Target: glycosyl transferase family 2 from Acetivibrio thermocellus, in the stretch shown here: MYDKPLVSVIIPTFNREKLLPKTIDSVINQTYENWELLIVDDKSTDDTKKVVMDYAKKDNRIKYLLNNGNKGPGAARNFGINNCNGKYIAFLDSDDQWLKNH
Starting antibody, heavy- and light-chain variable domains, each numbered straight through from its first residue: VH: QVQLLESGGKLVKPGGSLRLSCAASGFTFSNHFMIWIRQAPGKGLEWISYITSKGGRIIYADSLMGRFTISRDNAKNSLYLQMNSLRTEDTAVYYCAREEFVAIGPDGLFLVIAHWGQGTLVTVSS VL: DIVMTQSPLSLPVTPGEPASISCRSSQSLLHELIGNLLEWYLQKPGQSPQLLIYLVSNRFSGVPDRFSGSGSGTDFTLKISRVEAEDAGVYYCMQSLQYPETFGGGTKVEIK

Computed backbone of the complex, before any changes:
């Protein structure tokens, strides 16, 4: 367990099976290691869930959440906030990358 | 309106035990991290412990030496602090507080201690 | 634990005059992802504490703009540009970089 606070990275996503791997890899490659990654799926119809679950098998900091409430990125962000354990939250879009030290 | 009401503070002998409660209303309790903070009479503030909204993480100040246990019952909108092996230096007003997310730019949120109860006095004395 | 040291311990101020409170930490409060994790709280006489400033310089909702914070690393300052009677109380700095989170010893602001 780290002395420093847990950071929750929240990625709202919808139909991003092809884009998510690069985004998830950017979080894994962070120099700050005390994080959790919540990928909040806004009812995707492609293989988004499968992609995320494959990552979650390899790294227990990565979690899949299905947004069972209102649709939209704002509602998906709120669902992630209400289910996170971090004292600090970083939002990341499903097609963005979290830069290693910038 | 947000309300936090602590209860259970009383006079207790050294070595005794006491359970404090905090009743929450006016907000969705299960969506918020909660904290206990204490203040000895005439002294400053001391952070004691926090618990995440679903109880997934709990952190204590090292000075408690495992004597205190924080817990929550989200169905009852209640936060608890079980205090064992009480010492005279545990004499304080105990505050229940709610953390709140504030924005730090467009892509970040940060927890601050935004809402505090009125406190309950615990006196540990022979 | 990170030790937070405040000065002065007591600060008598004439209404309308500025006030300045210093807070020093035993190690840098800079978080590599977030910034300097330093907060200011006010406890008015007979009341529970209230948040004034977070992340060094951000005023919490409803806090008047006469309150300002500055600093970095280990040295931080809270300023009140023109003190009002309602500003009386004990001011605490707090670090949230490491557990346990820790408060300074307090600075009592008294209105002359």
């Amino acid at each position: 367990m780290y002395d420093k606070p847990l950071v929750s990275v929240i990625i709202p996503t919808f139909n991003r099976e092809k884009l998510l791997p690069k985004t998830i890899d950017s979080v894994i490659n962070q120099t700050y290691e005390n994080w959790e990654l919540l990928i909040v799926d806004d009812k995707s119809t492609d293989d988004t869930k499968k992609v995320v679950m494959d990552y979650a098998k390899k790294d227990n900091r990565i979690k899949y959440l299905l947004n069972n409430g209102n649709k939209g990125p704002g509602a998906a962000r709120n669902f992630g906030i209400n289910n996170c354990n971090g004292k600090y939250i970083a939002f990341l879009d499903s097609d963005d990358q979290w830069l290693k030290n910038h | 309106q947000v309300q936090l009401l602590e209860s259970g503070g009383k006079l207790v002998k050294p070595g005794g035990s006491l359970r404090l409660s905090c009743a929450a209303s006016g907000f969705t309790f299960s969506n918020h991290f909660m904290i206990w903070i204490r203040q000895a009479p005439g002294k400053g503030l001391e952070w004691i412990s926090y618990i995440t909204s679903k109880g997934g993480r709990i952190i204590y100040a090292d000075s408690l030496m495992g004597r205190f246990t924080i817990s929550r019952d989200n169905a009852k909108n209640s936060l608890y602090l079980q205090m064992n092996s009480l010492r005279t230096e545990d004499t304080a007003v105990y505050y229940c507080a709610r953390e709140e997310f504030v924005a730090i730019g467009p892509d970040g949120l940060f927890l601050v201690i935004a809402h505090w109860g009125q406190g309950t006095l615990v006196t540990v004395s022979s | 634990d990170i030790v937070m040291t405040q000065s002065p311990l007591s600060l008598p101020v004439t209404p309308g005059e500025p006030a300045s409170i210093s807070c020093r930490s035993s190690q840098s409060l800079l978080h590599e992802l977030i910034g300097n994790l330093l907060e200011w709280y006010l406890q008015k006489p007979g009341q529970s504490p209230q948040l004034l400033i977070y992340l060094v310089s951000n005023r919490f909702s409803g806090v008047p703009d006469r309150f300002s914070g500055s600093g970095s690393g280990t040295d931080f300052t809270l300023k009140i540009s023109r003190v009002e009677a309602e500003d009386a109380g004990v001011y605490y700095c707090m670090q949230s970089l490491q557990y346990p989170e820790t408060f300074g010893g307090g600075t009592k602001v008294e209105i002359k």
Every structure and every effect on binding described here was calculated by computer; none was measured in the laboratory.

## Candidate 1: heavy-chain G108E

The first candidate carried one substitution in CDR-H3, heavy-chain G108E. It was predicted to strengthen binding by a large margin over the starting antibody, and it became the baseline. G108 had only grazed target I89 and F91. In its place, E108 formed a hydrogen bond with target Y88 and packed against that residue. The surroundings shifted too: heavy-chain I104 now packed on Y88, while F110 moved its packing from Y88 to K87. The likely reason is that glycine has no side chain to offer, whereas glutamate brought a polar group that the tyrosine hydroxyl could pair with.

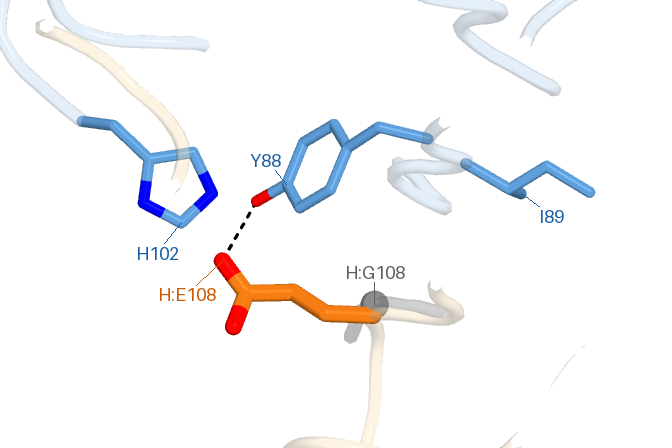
Close-up of heavy-chain G108E, with the old side chain in gray, the new one in orange and target residues Y88, I89 and H102 in blue. Only one of the repeated predictions is pictured each time, with dashes for its possible hydrogen bonds; the discussion ignores those that don't recur across predictions.

## Candidate 2: heavy-chain L109T

Next door in CDR-H3, this candidate replaced L109 with threonine. The substitution was predicted to be severely harmful, so the baseline stayed as it was. L109 had packed on target I81, I89 and F91, a greasy patch, and its backbone had bonded to the backbone of I89. T109 kept the backbone bond but lost all of that packing. Heavy-chain F110 picked up contact with Y88, which evidently did not compensate in the model. Threonine is smaller and more polar than leucine, so it probably filled the hydrophobic patch poorly.

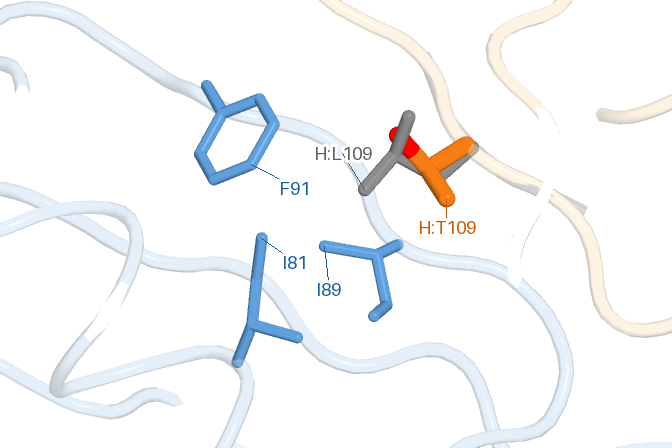
Close-up of heavy-chain L109T with target residues I81, I89 and F91.

## Candidate 3: heavy-chain E108L

Here the glutamate at heavy-chain position 108 was exchanged for leucine. Predicted binding weakened greatly, and the baseline was kept. E108 had both bonded to and packed on target Y88; L108 packed on A90 instead. Heavy-chain I104 also let go of Y88, although heavy-chain F110 and light-chain L37 now touched it. Leucine cannot form a side-chain hydrogen bond, and the loss of that polar partner for Y88 is a plausible cause.

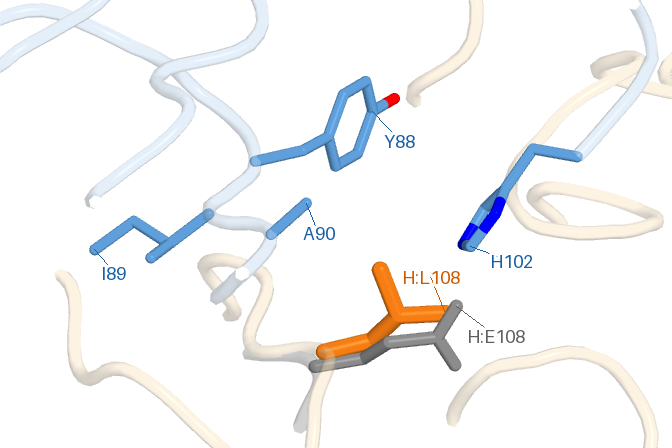
Close-up of heavy-chain E108L with target residues Y88, I89, A90 and H102.

## Candidate 4: heavy-chain F101W

This candidate put a larger aromatic residue in CDR-H3, tryptophan for F101. The substitution was predicted to be harmless, with binding about level with the baseline, and it was not carried forward. F101 had packed on target I81, C84 and I89. W101 held all three and reached K87 and Y88 as well. Elsewhere, the side chain of heavy-chain K54 lost a hydrogen bond to the backbone of N82. Why the wider contact brought no predicted gain is not clear from the contacts, though the lost bond may have offset some of it.

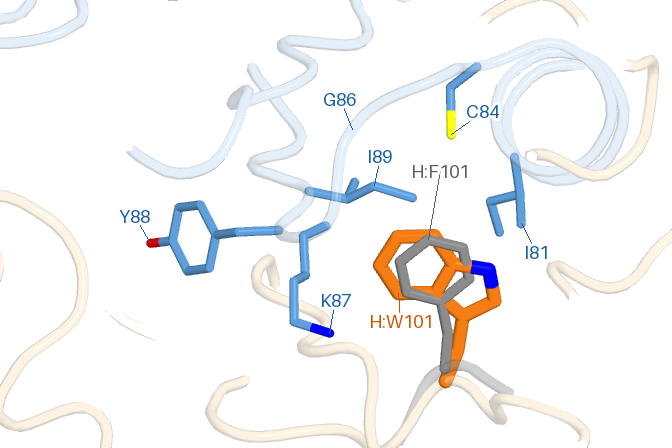
Close-up of heavy-chain F101W with target residues I81, C84, G86, K87, Y88 and I89.

## Candidate 5: light-chain E101Q

In CDR-L3, light-chain E101 became glutamine, a side chain of similar size without the charge. Binding was predicted to hold about steady, and the baseline did not change. E101 had made a salt bridge with target K87, whereas Q101 only brushed against it. The heavy-chain K54 bond to the backbone of N82 disappeared here too. Since removing the negative charge cost little in the prediction, this salt bridge probably contributed little; a charged pair at a surface often pays much of its gain back in shed water.

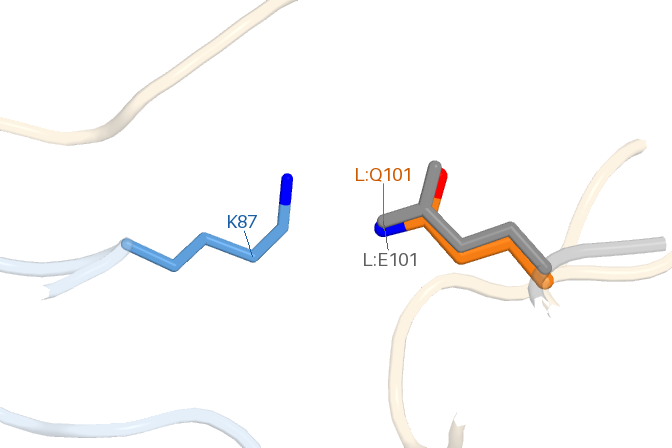
Close-up of light-chain E101Q with target residue K87.

## Candidate 6: light-chain L97Y

Another CDR-L3 position was altered here, with tyrosine replacing light-chain L97. The substitution was predicted to be helpful, and this candidate became the new baseline, carrying heavy-chain E108 and light-chain Y97 together. L97 had sat near target D3, K4 and P5 without engaging any of them firmly. Y97 formed a hydrogen bond with K4 and packed along it. Tyrosine suits a lysine in two ways, with a hydroxyl for bonding and an aromatic face that can lie against the lysine chain, and that combination may explain the gain.

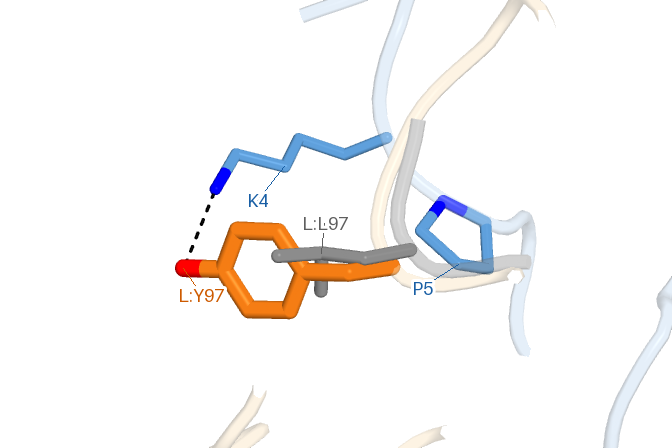
Close-up of light-chain L97Y with target residues K4 and P5.

## Candidate 7: heavy-chain E108L

Leucine was placed at heavy-chain position 108 again, this time with light-chain Y97 present. Once more the substitution was predicted to be harmful by a wide margin, and the baseline stood. E108 now had hydrogen bonds to both target Y88 and target H102, along with its packing on Y88. L108 still packed on Y88, and on A90 too, but both bonds were gone. A salt bridge from heavy-chain E99 to K87 and a bond from the light-chain L33 backbone to Y88 appeared without rescuing the prediction. Because contact with Y88 survived this time, the missing polar interactions look like the better explanation.

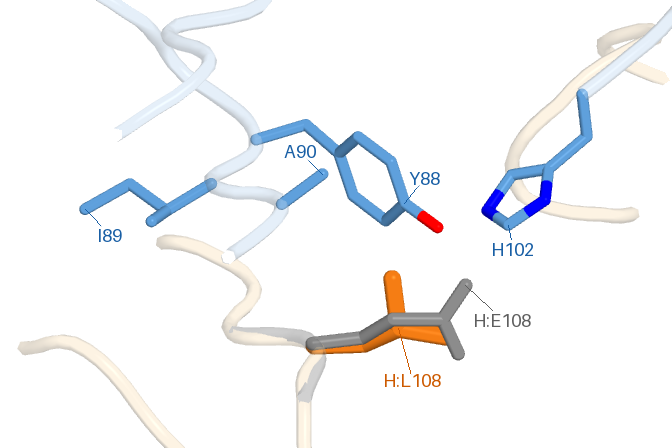
Close-up of heavy-chain E108L, on the baseline with light-chain Y97, showing target residues Y88, I89, A90 and H102.

## Candidate 8: light-chain E32A

This candidate trimmed light-chain E32, in CDR-L1, to alanine. Predicted binding was much the same as the baseline's, which remained in place. E32 had bonded through its side chain to target T31 and to the backbone of Y32, and had packed on Y32. A32 gave all of this up, keeping only a faint touch on N101. Such a loss might have been expected to matter more; perhaps these polar contacts, lying in a loop, were worth little beyond the water they displaced.

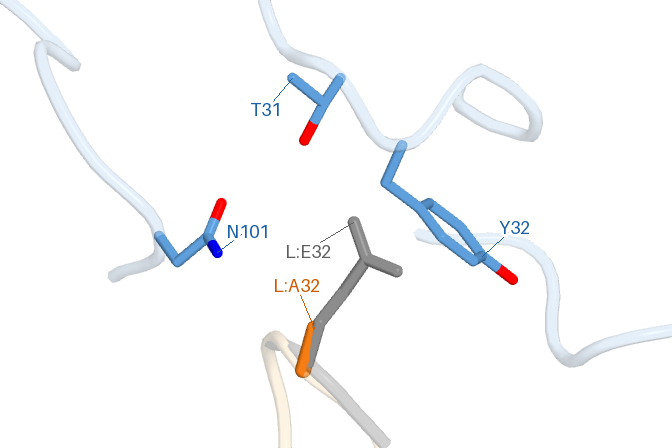
Close-up of light-chain E32A with target residues T31, Y32 and N101.

## Candidate 9: light-chain H31G

One position earlier in CDR-L1, glycine took the place of light-chain H31. The substitution was predicted to weaken binding, and the baseline was retained. H31 had bonded to target Y32 and packed on it, while G31 had no lasting contact with the target. Light-chain L33 gained some packing on V7. With no side chain, glycine could replace neither the ring nor the hydrogen bond of histidine, which probably accounts for the decline.

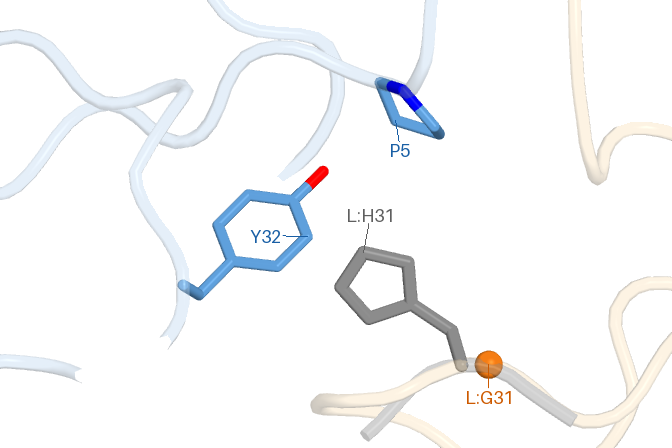
Close-up of light-chain H31G with target residues P5 and Y32.

## Candidate 10: heavy-chain F101L

Position 101 of the heavy chain was revisited, with leucine in place of phenylalanine. This was predicted to be a harmful substitution, and the baseline was left alone. F101 had packed on target I81, C84 and I89; L101 reached only I89. Its neighbor L109 also lost its packing on I89, while heavy-chain E99 gained a salt bridge with K87. Leucine is hydrophobic like phenylalanine but lacks the broad aromatic ring, so the weaker prediction may reflect lost contact area.

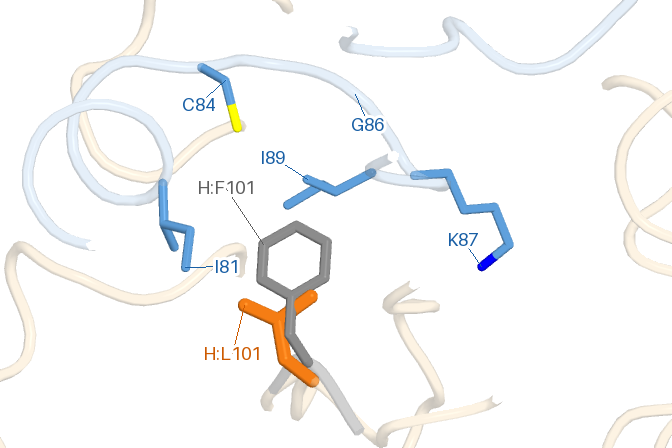
Close-up of heavy-chain F101L with target residues I81, C84, G86, K87 and I89.

## Candidate 11: heavy-chain L109S

Serine was tried at heavy-chain position 109, where threonine had been tested earlier. It was predicted to weaken binding, though the fall was less steep than threonine's, and the baseline held. L109 had packed on target I81, I89 and F91. S109 kept some packing on I89 and the backbone bond to it, but lost I81 and F91. The backbone of heavy-chain P106 gained a bond to R77, and R57 stopped packing on N85. As with threonine, a small polar side chain seems a poor match for this hydrophobic patch.

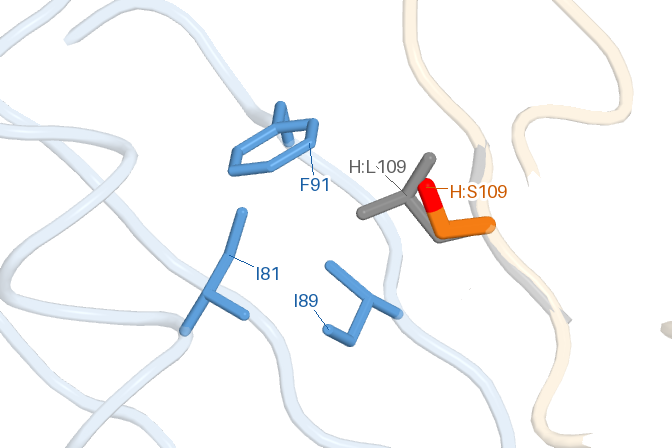
Close-up of heavy-chain L109S with target residues I81, I89 and F91.

## Candidate 12: heavy-chain R57S

In CDR-H2, heavy-chain R57 was shortened to serine. The prediction barely moved, so the substitution counted as harmless and was not adopted. R57 had packed on target L6 and N85, and S57 kept the contact with N85 alone. The long arginine was probably adding little through its reach to L6.

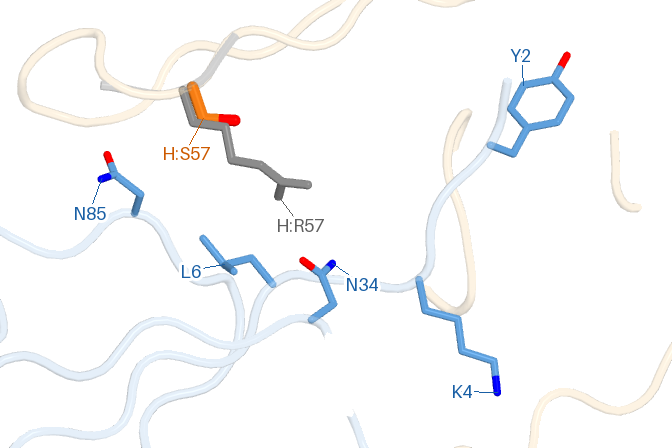
Close-up of heavy-chain R57S with target residues Y2, K4, L6, N34 and N85.

## Candidate 13: heavy-chain F101Y

Tyrosine now replaced heavy-chain F101, adding a single hydroxyl to the ring. Binding was predicted to strengthen, and this candidate became the baseline, with Y101 joining E108 and light-chain Y97. Y101 still packed on target I81 and I89, although it no longer packed on C84. In exchange, its side chain formed a hydrogen bond with the backbone of G86. The benefit plausibly came from keeping the aromatic ring while gaining a polar contact that phenylalanine could not make.

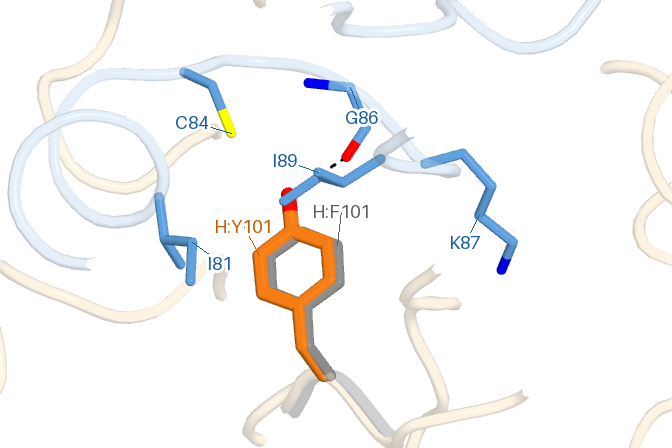
Close-up of heavy-chain F101Y with target residues I81, C84, G86, K87 and I89.

## Candidate 14: heavy-chain G56S

This candidate introduced a small polar side chain in CDR-H2, serine for heavy-chain G56. Predicted binding stayed near the baseline, which was kept. G56 had only skimmed target N85, and S56 formed a hydrogen bond with it. At the same time, heavy-chain R57 lost its packing on both L6 and N85. The new bond may simply have been traded against those contacts.

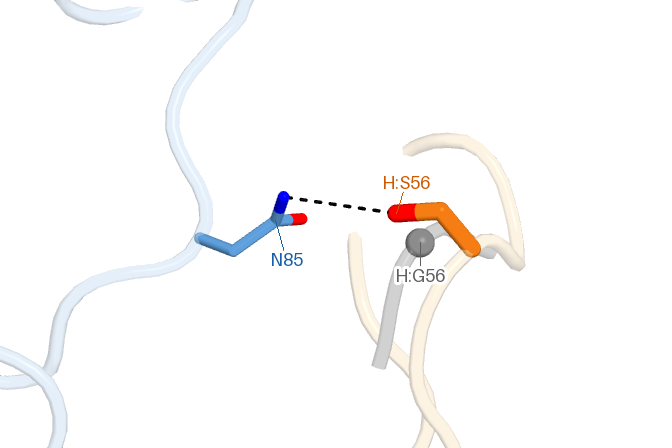
Close-up of heavy-chain G56S with target residue N85.

## Candidate 15: heavy-chain K54G

Also in CDR-H2, heavy-chain K54 was reduced to glycine. The substitution was predicted to be harmless, leaving the baseline where it was. K54 had made only light contact with target N82 and N83, and G54 made none that lasted. Heavy-chain R57 again lost its packing on L6 and N85. So little was lost at position 54 itself that a flat prediction is unsurprising.

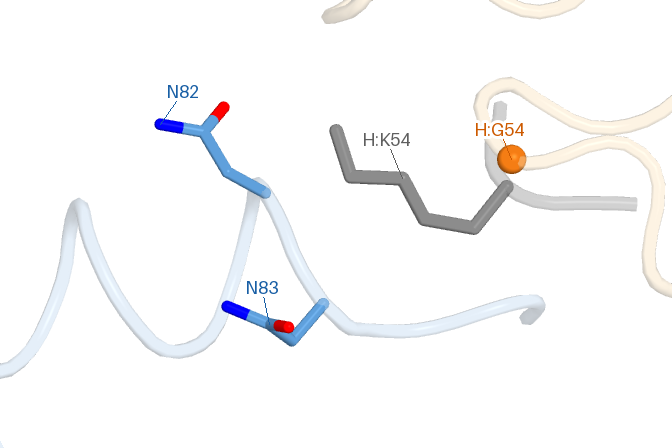
Close-up of heavy-chain K54G with target residues N82 and N83.

## Candidate 16: heavy-chain R57S

The serine substitution at heavy-chain R57 was repeated, now alongside Y101. It again made no real difference to predicted binding, and the baseline continued. R57 had packed on target L6 and N85, while S57 just touched N85. Light-chain Y99 also lost its packing on D3. The arginine contacts appear dispensable in the model on either background.

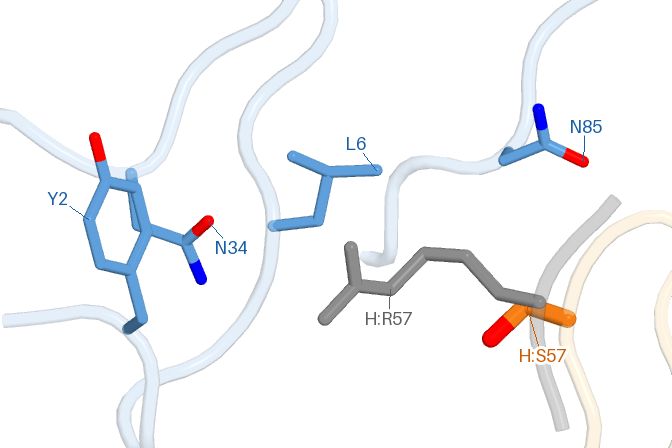
Close-up of heavy-chain R57S, on the baseline with heavy-chain Y101, showing target residues Y2, L6, N34 and N85.

## Candidate 17: heavy-chain D107S

Back in CDR-H3, heavy-chain D107 was changed to serine. Binding was predicted to be about as strong as before, and the baseline was not replaced. D107 had made a salt bridge with target R77 and a backbone-to-backbone bond with F91. S107 lost the first and kept the second. The surviving backbone bond may be the more useful part of this contact.

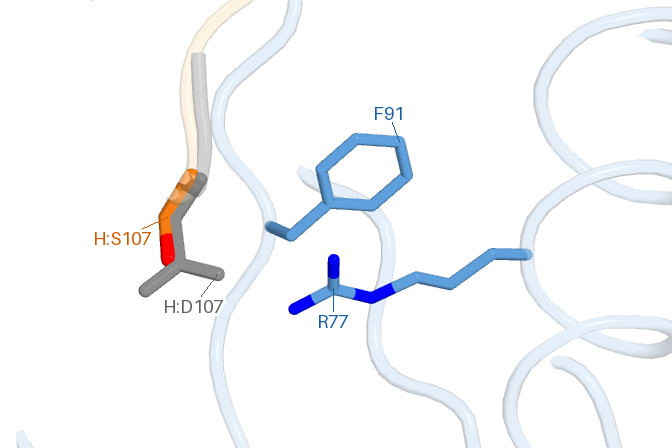
Close-up of heavy-chain D107S with target residues R77 and F91.

## Candidate 18: heavy-chain G56A

Alanine was placed at heavy-chain position 56, where serine had been tried. It too was predicted to be harmless, and the baseline was unchanged. Both G56 and A56 touched target N85 only lightly. Heavy-chain Y101 gained packing on C84, while R57 lost its packing on N85. One added methyl group evidently had little to work with here.

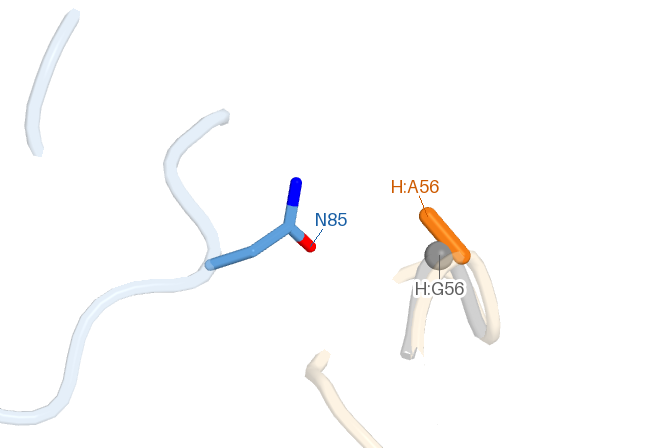
Close-up of heavy-chain G56A with target residue N85.

## The final design and what this target wants

The best design overall was the baseline set by candidate 13, which carried heavy-chain G108E and F101Y and light-chain L97Y. It was predicted to bind far more strongly than the starting antibody. Final sequence: VH: QVQLLESGGKLVKPGGSLRLSCAASGFTFSNHFMIWIRQAPGKGLEWISYITSKGGRIIYADSLMGRFTISRDNAKNSLYLQMNSLRTEDTAVYYCAREEYVAIGPDELFLVIAHWGQGTLVTVSS VL: DIVMTQSPLSLPVTPGEPASISCRSSQSLLHELIGNLLEWYLQKPGQSPQLLIYLVSNRFSGVPDRFSGSGSGTDFTLKISRVEAEDAGVYYCMQSYQYPETFGGGTKVEIK

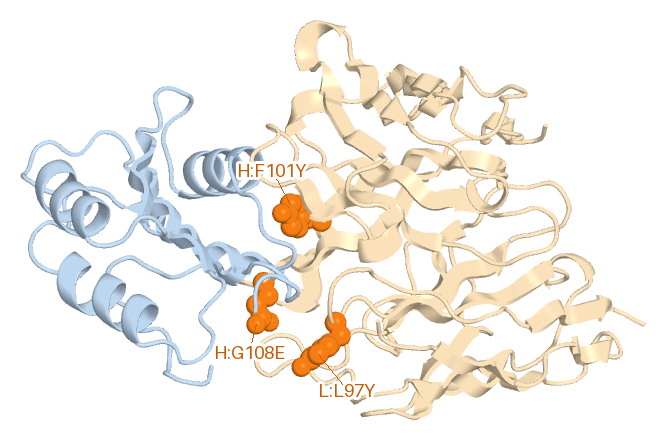
The whole final complex, with the target in pale blue, the binder in pale orange and the side chains that differ from the start as orange spheres.

The predictions favor a binder that lays CDR-H3 along the target strand from Y88 to F91, and they place most of the sensitivity there. Heavy-chain position 109 wants a bulky hydrophobic side chain against target I81, I89 and F91. Leucine served well, while threonine and serine both weakened predicted binding even though the backbone bond to I89 remained.

Heavy-chain position 108 wants a side chain that can hydrogen bond with target Y88. Glutamate was strongly preferred to both glycine and leucine, and leucine failed to match it on two backgrounds. Heavy-chain position 101 wants an aromatic ring over I81 and I89: tyrosine, with its added bond to the G86 backbone, was predicted to be best, phenylalanine and tryptophan were about equal, and leucine was worse.

The light chain adds support at the edge. Tyrosine at position 97 was favored over leucine beside target K4, and histidine at position 31 was favored over glycine beside Y32. Each rests on a single comparison, so other residues might do as well.

Several positions tolerated change: heavy-chain 54, 56, 57 and 107, and light-chain 32 and 101. Salt bridges to K87 and R77 could be lost one at a time at little predicted cost, but losing several together was never tested. What the predictions advise against is putting small polar residues at heavy-chain 109, swapping the glutamate at 108 for a greasy side chain, or giving up the aromatic ring at 101.